The target, a glutaredoxin domain-containing protein from Cuscuta epithymum: MAEMVNDLANEHPVVLFRKDEECCQCESIISLVQGNYGASLQIYNLDEQEEGDAMKEHLQSLGQLPAVYMGGNHLGSTEELLSMSITGTLKPTLLQVGAIFL

The starting nanobody: QVQLQESGGGLVQAGGSLRLSCAASGSISSALLITWYRQAPGKQREWVATMFRSGNVLYASSVEGRFTLSRDNAKNTVYLQMNSLKPEDTAVYYCNLVRDLREYWGQGTQVTVSS

Predicted complex (target, then binder):
């Protein structure tokens, strides 16, 4: 199951895995990535995925949902993205993984 | 309040290696972000690498494949292994820790790479 999650995460510069659209915590992630920087953000609603329960179990073994991947690497969740915005590391990271360009 | 102290800098020939250490006065196991920056004279501070709570690391393209960020939670110490050093890597290297949305900085350690 890790391979399936990693395959999906590697197809886009920034990927968000969430249970469903009612994810309140996801609004911060979406606002920081799409809203502030216009970055492409691929969102997967695990309740809509064929192997969604197994992917959910795998992601929860790594950390919390919602789960954020950048450049194919699991970064964490809302706290990590917020901290990156506050410290000024979010923009360079988005540039490095190709989610935005100048 | 966490204090950070970098060490391990020095003079090295191009192609050589150095291992930087960043000792923390408190626990790093709960750190949200661990970052190395560097600053050359007359230039803006440059992001080098960030380790996330997950253990995954993202590197600036200029150092990817040559630098490795790691940590030892038992020693409250962060490491930056720098291989295949180039004169362009000459800078003061700063360790940065984010814990509980608070940012902590070290004083920096000088790395000089001679040609």
């Amino acid at each position: 199951m890790a391979e399936m999650v990693n395959d999906l995460a590697n197809e886009h510069p920034v990927v968000l895995f969430r249970k469903d659209e009612e994810c309140c915590q996801c609004e911060s992630i979406i606002s920081l990535v799409q809203g502030n920087y216009g970055a492409s953000l691929q969102i997967y609603n695990l309740d809509e995925q064929e192997e969604g329960d197994a992917m959910k179990e795998h992601l929860q073994s790594l950390g919390q949902l919602p789960a954020v991947y950048m450049g194919g690497n699991h970064l964490g969740s809302t706290e990590e993205l917020l901290s990156m915005s506050i410290t000024g590391t979010l923009k360079p990271t988005l540039l490095q993984v190709g989610a935005i360009f100048l | 309040q966490v204090q950070l102290q970098e060490s391990g800098g020095g003079l090295v020939q191009a192609g050589g290696s150095l291992r930087l250490s960043c000792a923390a006065s408190g626990s790093i196991s709960s750190a949200l972000l661990i970052t190395w920056y560097r600053q050359a004279p007359g230039k803006q501070r440059e992001w080098v690498a960030t380790m996330f709570r997950s253990g995954n690391v993202l590197y600036a393209s200029s150092v990817e494949g040559r630098f490795t960020l790691s940590r030892d939670n038992a020693k409250n110490t962060v490491y930056l292994q720098m291989n295949s050093l180039k004169p362009e890597d000459t800078a003061v290297y700063y360790c940065n820790l984010v814990r509980d949305l608070r940012e902590y900085w070290g004083q920096g350690t000088q790395v000089t790479v001679s040609s």

The site spans a helical surface of the target and a neighboring strand. The nanobody's CDR1 lies against target E79, E80, S83 and M84, while CDR2 reaches from this region to the strand at target N73, H74 and L75. CDR3 meets target T87, and framework residues cover target T89, P92 and Q96.

All structures and binding effects described here are computed, not measured. Numbering runs sequentially along each chain rather than following an antibody scheme, and residues belong to the nanobody unless marked as the target's. Each design is made from, and compared with, the template, meaning the best design so far.

What does N56→G + L58→F do in CDR2? Computed binding goes down, and the template is unchanged. In the template, N56 hydrogen-bonds to the backbone of target H74 and touches target N73, while L58 rests against target N73 and L75. The mutant cannot be placed reliably on the target. Glycine removes a bonding side chain and phenylalanine may be too bulky, but their effects cannot be separated.

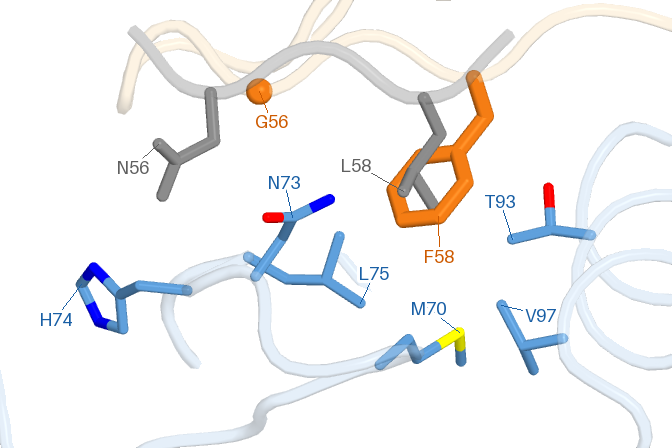
N56→G + L58→F is shown near target N73, H74 and L75, with old side chains gray, new ones orange and target residues blue. These views use one predicted model apiece and draw its polar contacts as dashes; the text counts only contacts that most of the models share.

How does T50→I, also in CDR2, fare? It is predicted to improve binding greatly, and this design becomes the template. T50 has no consistent partner, whereas I50 sits against target T89. The larger, nonpolar side chain probably fills space that threonine leaves open. Elsewhere, L101 gains contact with target I86, although L32 leaves target E80, N56 leaves target N73, and S54 loses its hydrogen bond to the backbone of target H74.

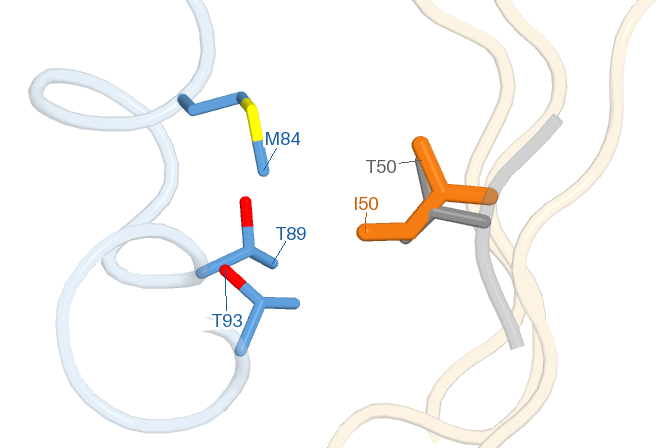
T50→I is shown with target M84, T89 and T93.

What follows from E103→I in CDR3? Computed binding is about the same, so E103 stays. Both side chains lie against target T87, suggesting that this contact needs no charge. L32 regains target E80, while L101 loses target I86.

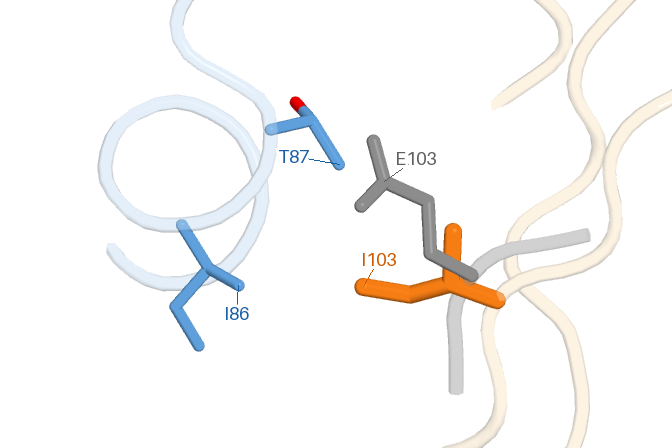
E103→I appears beside target I86 and T87.

What is the effect of L58→I in CDR2? The mutation is computed to be favorable and joins I50 in the template. Leucine touches target N73 and L75, and isoleucine keeps only target N73. Its branching closer to the backbone may suit the space beside the strand, but the contacts do not explain the gain.

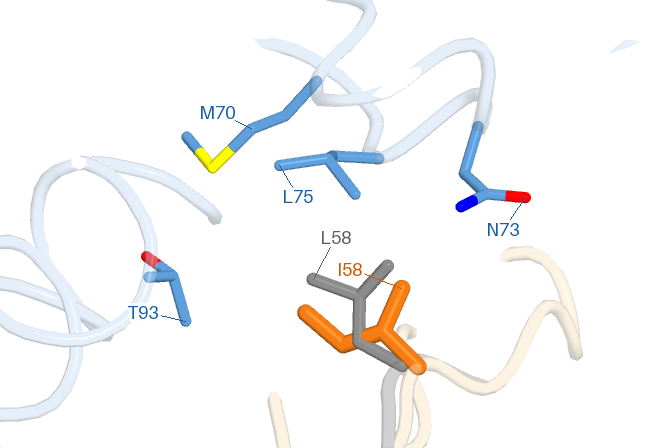
L58→I is shown among target M70, N73, L75 and T93.

How does the interface respond to N56→R in CDR2? The mutation is predicted to impair binding and is dropped. Asparagine hydrogen-bonds to the backbone of target H74, whereas arginine only grazes target N73 and H74. A short amide seems better matched to this backbone than a long, flexible, charged side chain.

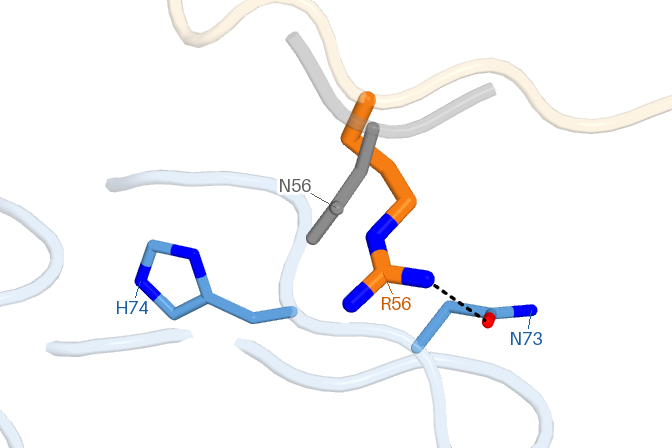
N56→R appears next to target N73 and H74.

What happens with E103→L? Predicted binding holds about level, and the template keeps glutamate. In this template E103 touches target I86 and T87, and leucine does likewise, so extra hydrophobicity apparently adds little. Contacts form between L32 and target E80 and between S61 and target Q96, while W47 parts from target Q96 and L101 from target I86.

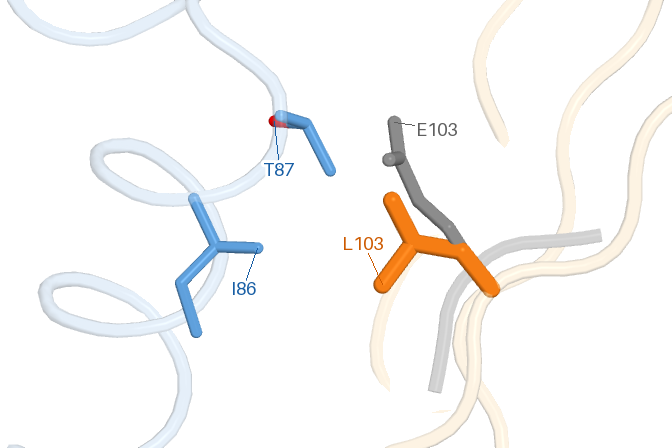
E103→L is drawn with target I86 and T87.

What comes of L32→R + L101→I, in CDR1 and CDR3? The pair is computed to be unfavorable, and neither mutation is kept. R32 retains leucine's contact with target E79 and adds a salt bridge to target E80, but R53 loses its bridge to target E79. I101 only brushes target I86, against which L101 rests. The arginines may compete for one acidic patch, or the looser CDR3 contact may be costly; this design cannot distinguish the two.

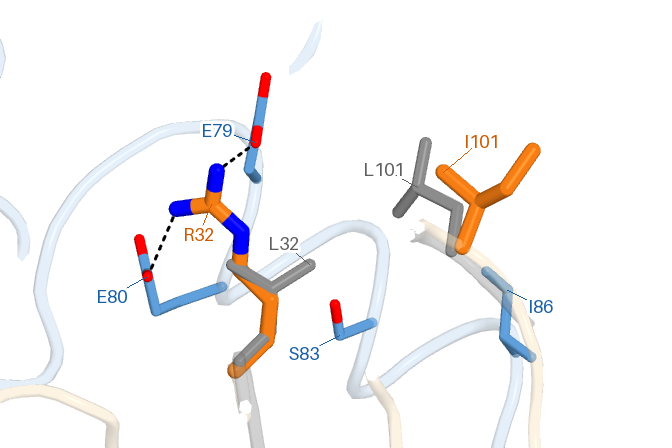
L32→R + L101→I is shown with target E79, E80, S83 and I86.

How does L33→R in CDR1 turn out? Computed binding goes down sharply, so L33 remains. Leucine lies against target S83 and M84, and with arginine there is no dependable model of the complex. A long, charged side chain is probably hard to accommodate against the nonpolar methionine.

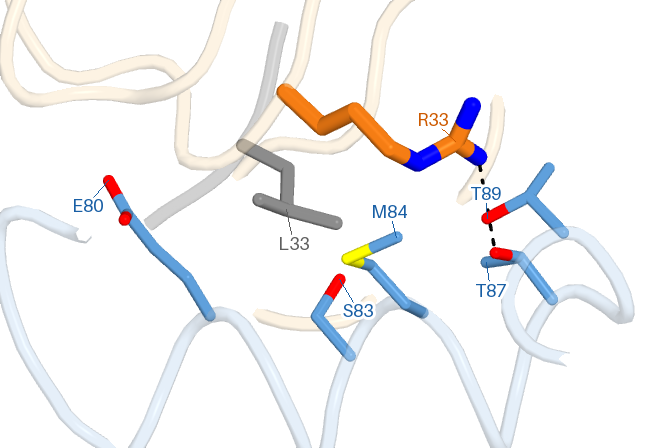
L33→R appears among target E80, S83, M84, T87 and T89.

What does I58→N do? It is predicted to impair binding severely, and the template keeps I58. Isoleucine contacts target N73, but the asparagine mutant's placement is too uncertain to assign contacts. Since leucine and isoleucine both do better, the position appears to favor an aliphatic side chain, even beside a polar target residue.

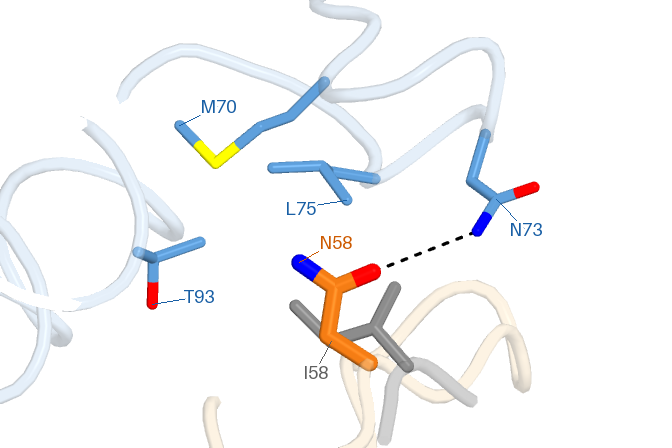
I58→N is drawn with target M70, N73, L75 and T93.

What is the result of S54→D + N56→G in CDR2? The combination is computed to be highly unfavorable and is discarded. In the template, S54 skims target H74 and L75, and N56 bonds to the backbone of target H74. No trustworthy arrangement emerges for the mutant. Both designs containing G56 do poorly, which hints that the asparagine matters, but neither isolates that mutation, and the new negative charge may also contribute.

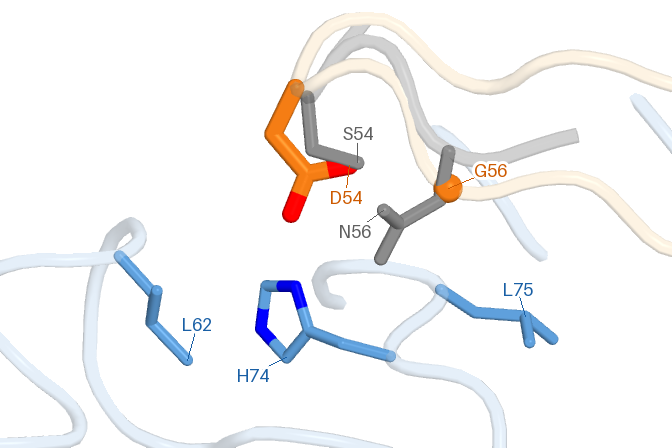
S54→D + N56→G is shown near target L62, H74 and L75.

Where does F52→R in CDR2 lead? Computed binding goes down steeply, and F52 is retained. Its ring lies against target L75, E80 and M84, spanning strand and helix. Arginine still touches target E80 and hydrogen-bonds to target S83, but the nanobody sits differently on the target. The polar bond seems a poor substitute for covering the leucine and methionine.

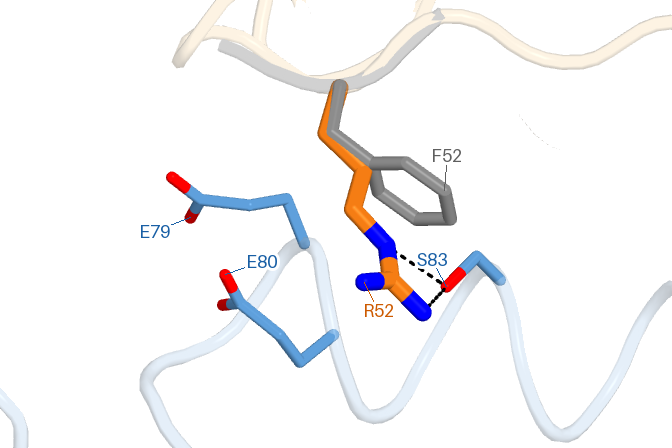
F52→R is shown with target E79, E80 and S83, with the old nanobody superimposed on the new pose.

How does E103→Q compare with the template? Computed binding is essentially unchanged, and the mutation is not carried forward. Glutamine preserves the contacts with target I86 and T87 and adds a hydrogen bond to the backbone of target I86. That bond may merely replace one with water, leaving little net benefit.

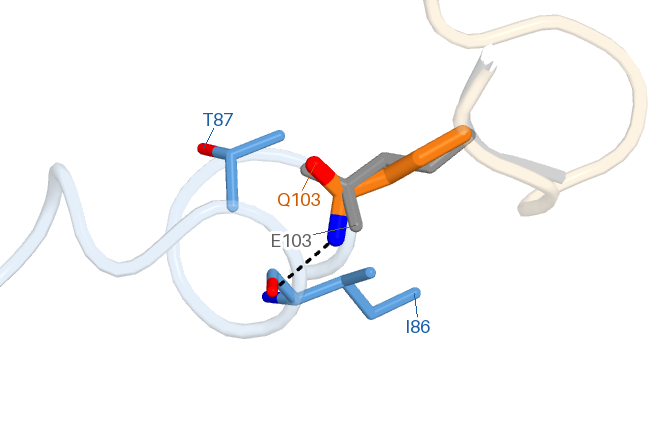
E103→Q appears alongside target I86 and T87.

What about V98→A in CDR3? It is computed to be roughly neutral, so V98 stays. Valine rests on target S83, while alanine scarcely reaches target S83 and T87. L32 picks up a contact with target S83, which may compensate, or the valine may simply contribute little.

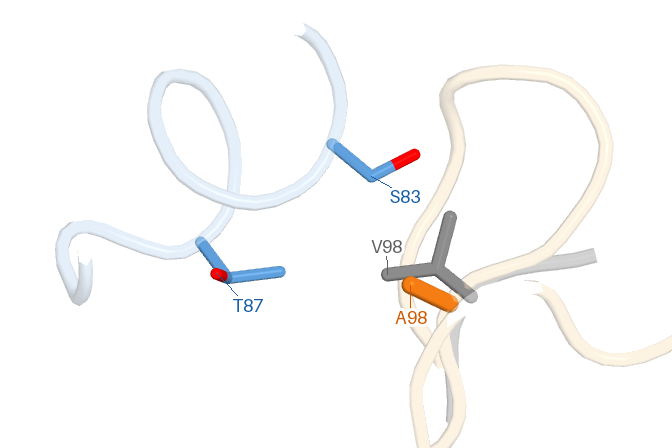
V98→A is drawn beside target S83 and T87.

What does S54→N + L101→F do across CDR2 and CDR3? Computed binding goes up, and both mutations enter the template. Where S54 only skims target H74 and L75, N54 hydrogen-bonds to the backbone of target H74. Where L101 touches target I86 alone, F101 spreads over target E79, L82 and I86. Greater reach plausibly helps at each position, but neither mutation is tested alone, so neither can take the credit.

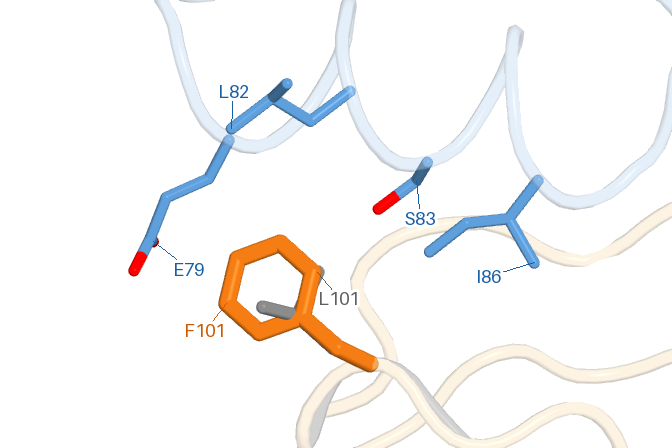
L101→F is shown with target E79, L82, S83 and I86.

How does I50→D play out? It is predicted to impair binding greatly, and I50 remains. Aspartate touches target T89, as isoleucine does, and adds hydrogen bonds to target T89 and T93. The cost of stripping water from a carboxylate probably outweighs those bonds. Elsewhere, L32 gains target S83 and N54 gains a hydrogen bond to target H74, while F101 loses target L82 and E103 loses target I86.

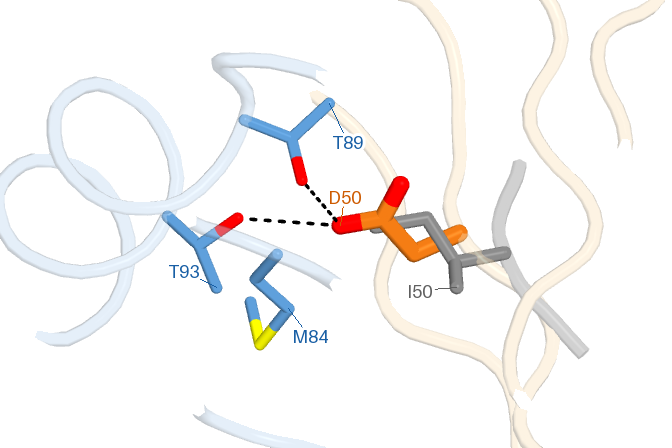
I50→D appears with target M84, T89 and T93.

What is the effect of Y59→F in CDR2? Predicted binding hardly moves, and the template keeps tyrosine. Either residue hydrogen-bonds to target Q96 through its own backbone, which likely explains why the hydroxyl is dispensable. I58 loses a contact it has in this template with target T93, at no evident cost.

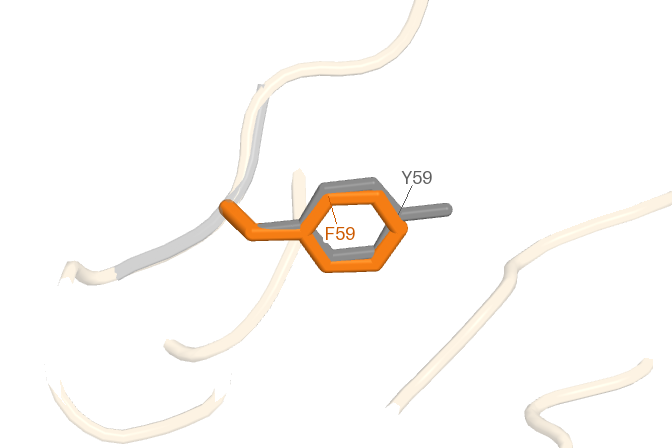
Y59→F is shown with no target residue near enough to draw.

What happens with R53→K in CDR2? The mutation is computed to be unfavorable, so R53 stays. Arginine forms salt bridges with target E79 and E80, whereas lysine only grazes target E80. F101 also loses target L82, and E103 loses target I86. Positive charge alone appears insufficient, perhaps because arginine's longer reach and broad guanidinium group let it span the glutamates.

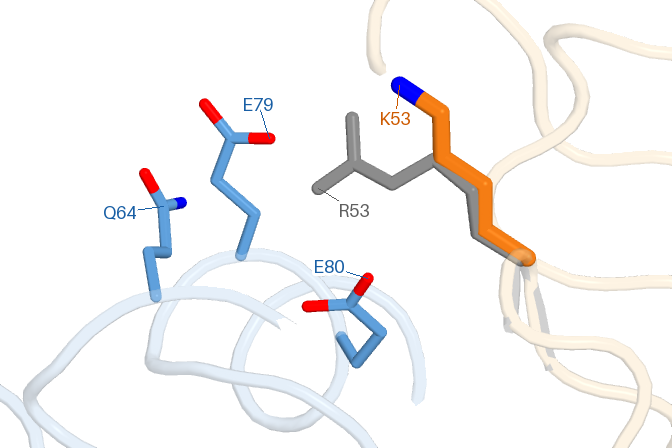
R53→K is drawn with target Q64, E79 and E80.

The best design overall carries T50→I + S54→N + L58→I + L101→F. It is predicted to bind far better than the starting nanobody, and its interface is modelled with confidence.

Its sequence is: QVQLQESGGGLVQAGGSLRLSCAASGSISSALLITWYRQAPGKQREWVAIMFRNGNVIYASSVEGRFTLSRDNAKNTVYLQMNSLKPEDTAVYYCNLVRDFREYWGQGTQVTVSS

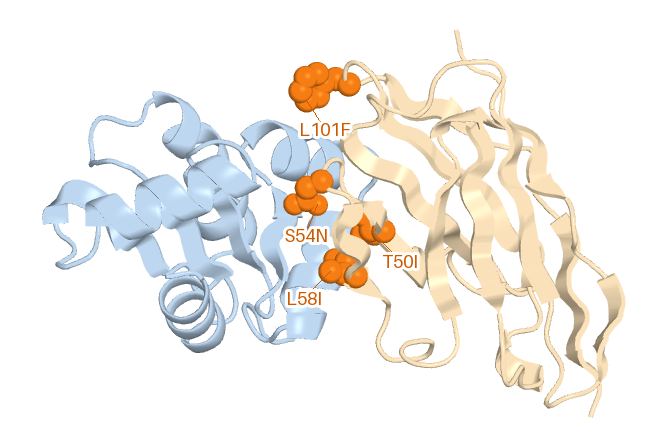
The whole final complex is shown with the target pale blue, the nanobody pale orange and side chains that differ from the start as orange spheres.

For this target, the predictions favor a nonpolar center: L33 against target S83 and M84, I50 against target T89, and F52 across target L75, E80 and M84. At position 58, beside target N73 and T93, they prefer isoleucine to leucine. Framework Y37 and W47 extend the interface between target T87 and Q96, though no mutation tests them.

Around that center, the predictions favor well-placed polar groups: arginine at 53 for target E79 and E80, and asparagine at 56 for the backbone of target H74. Asparagine at 54, bonding to the same backbone, and phenylalanine at 101, covering target E79, L82 and I86, are favorable as a pair. Positions 59, 98 and 103 tolerate the replacements tried without benefiting.

The predictions argue most strongly against charge at 33, 50 or 52 and a polar amide at 58. They also disfavor lysine at 53, arginine at 56, the pairs containing G56, and R32 combined with I101. A new hydrogen bond or salt bridge does not by itself raise computed binding, so polar contacts are best sought where they leave the nonpolar center and the existing bonds intact.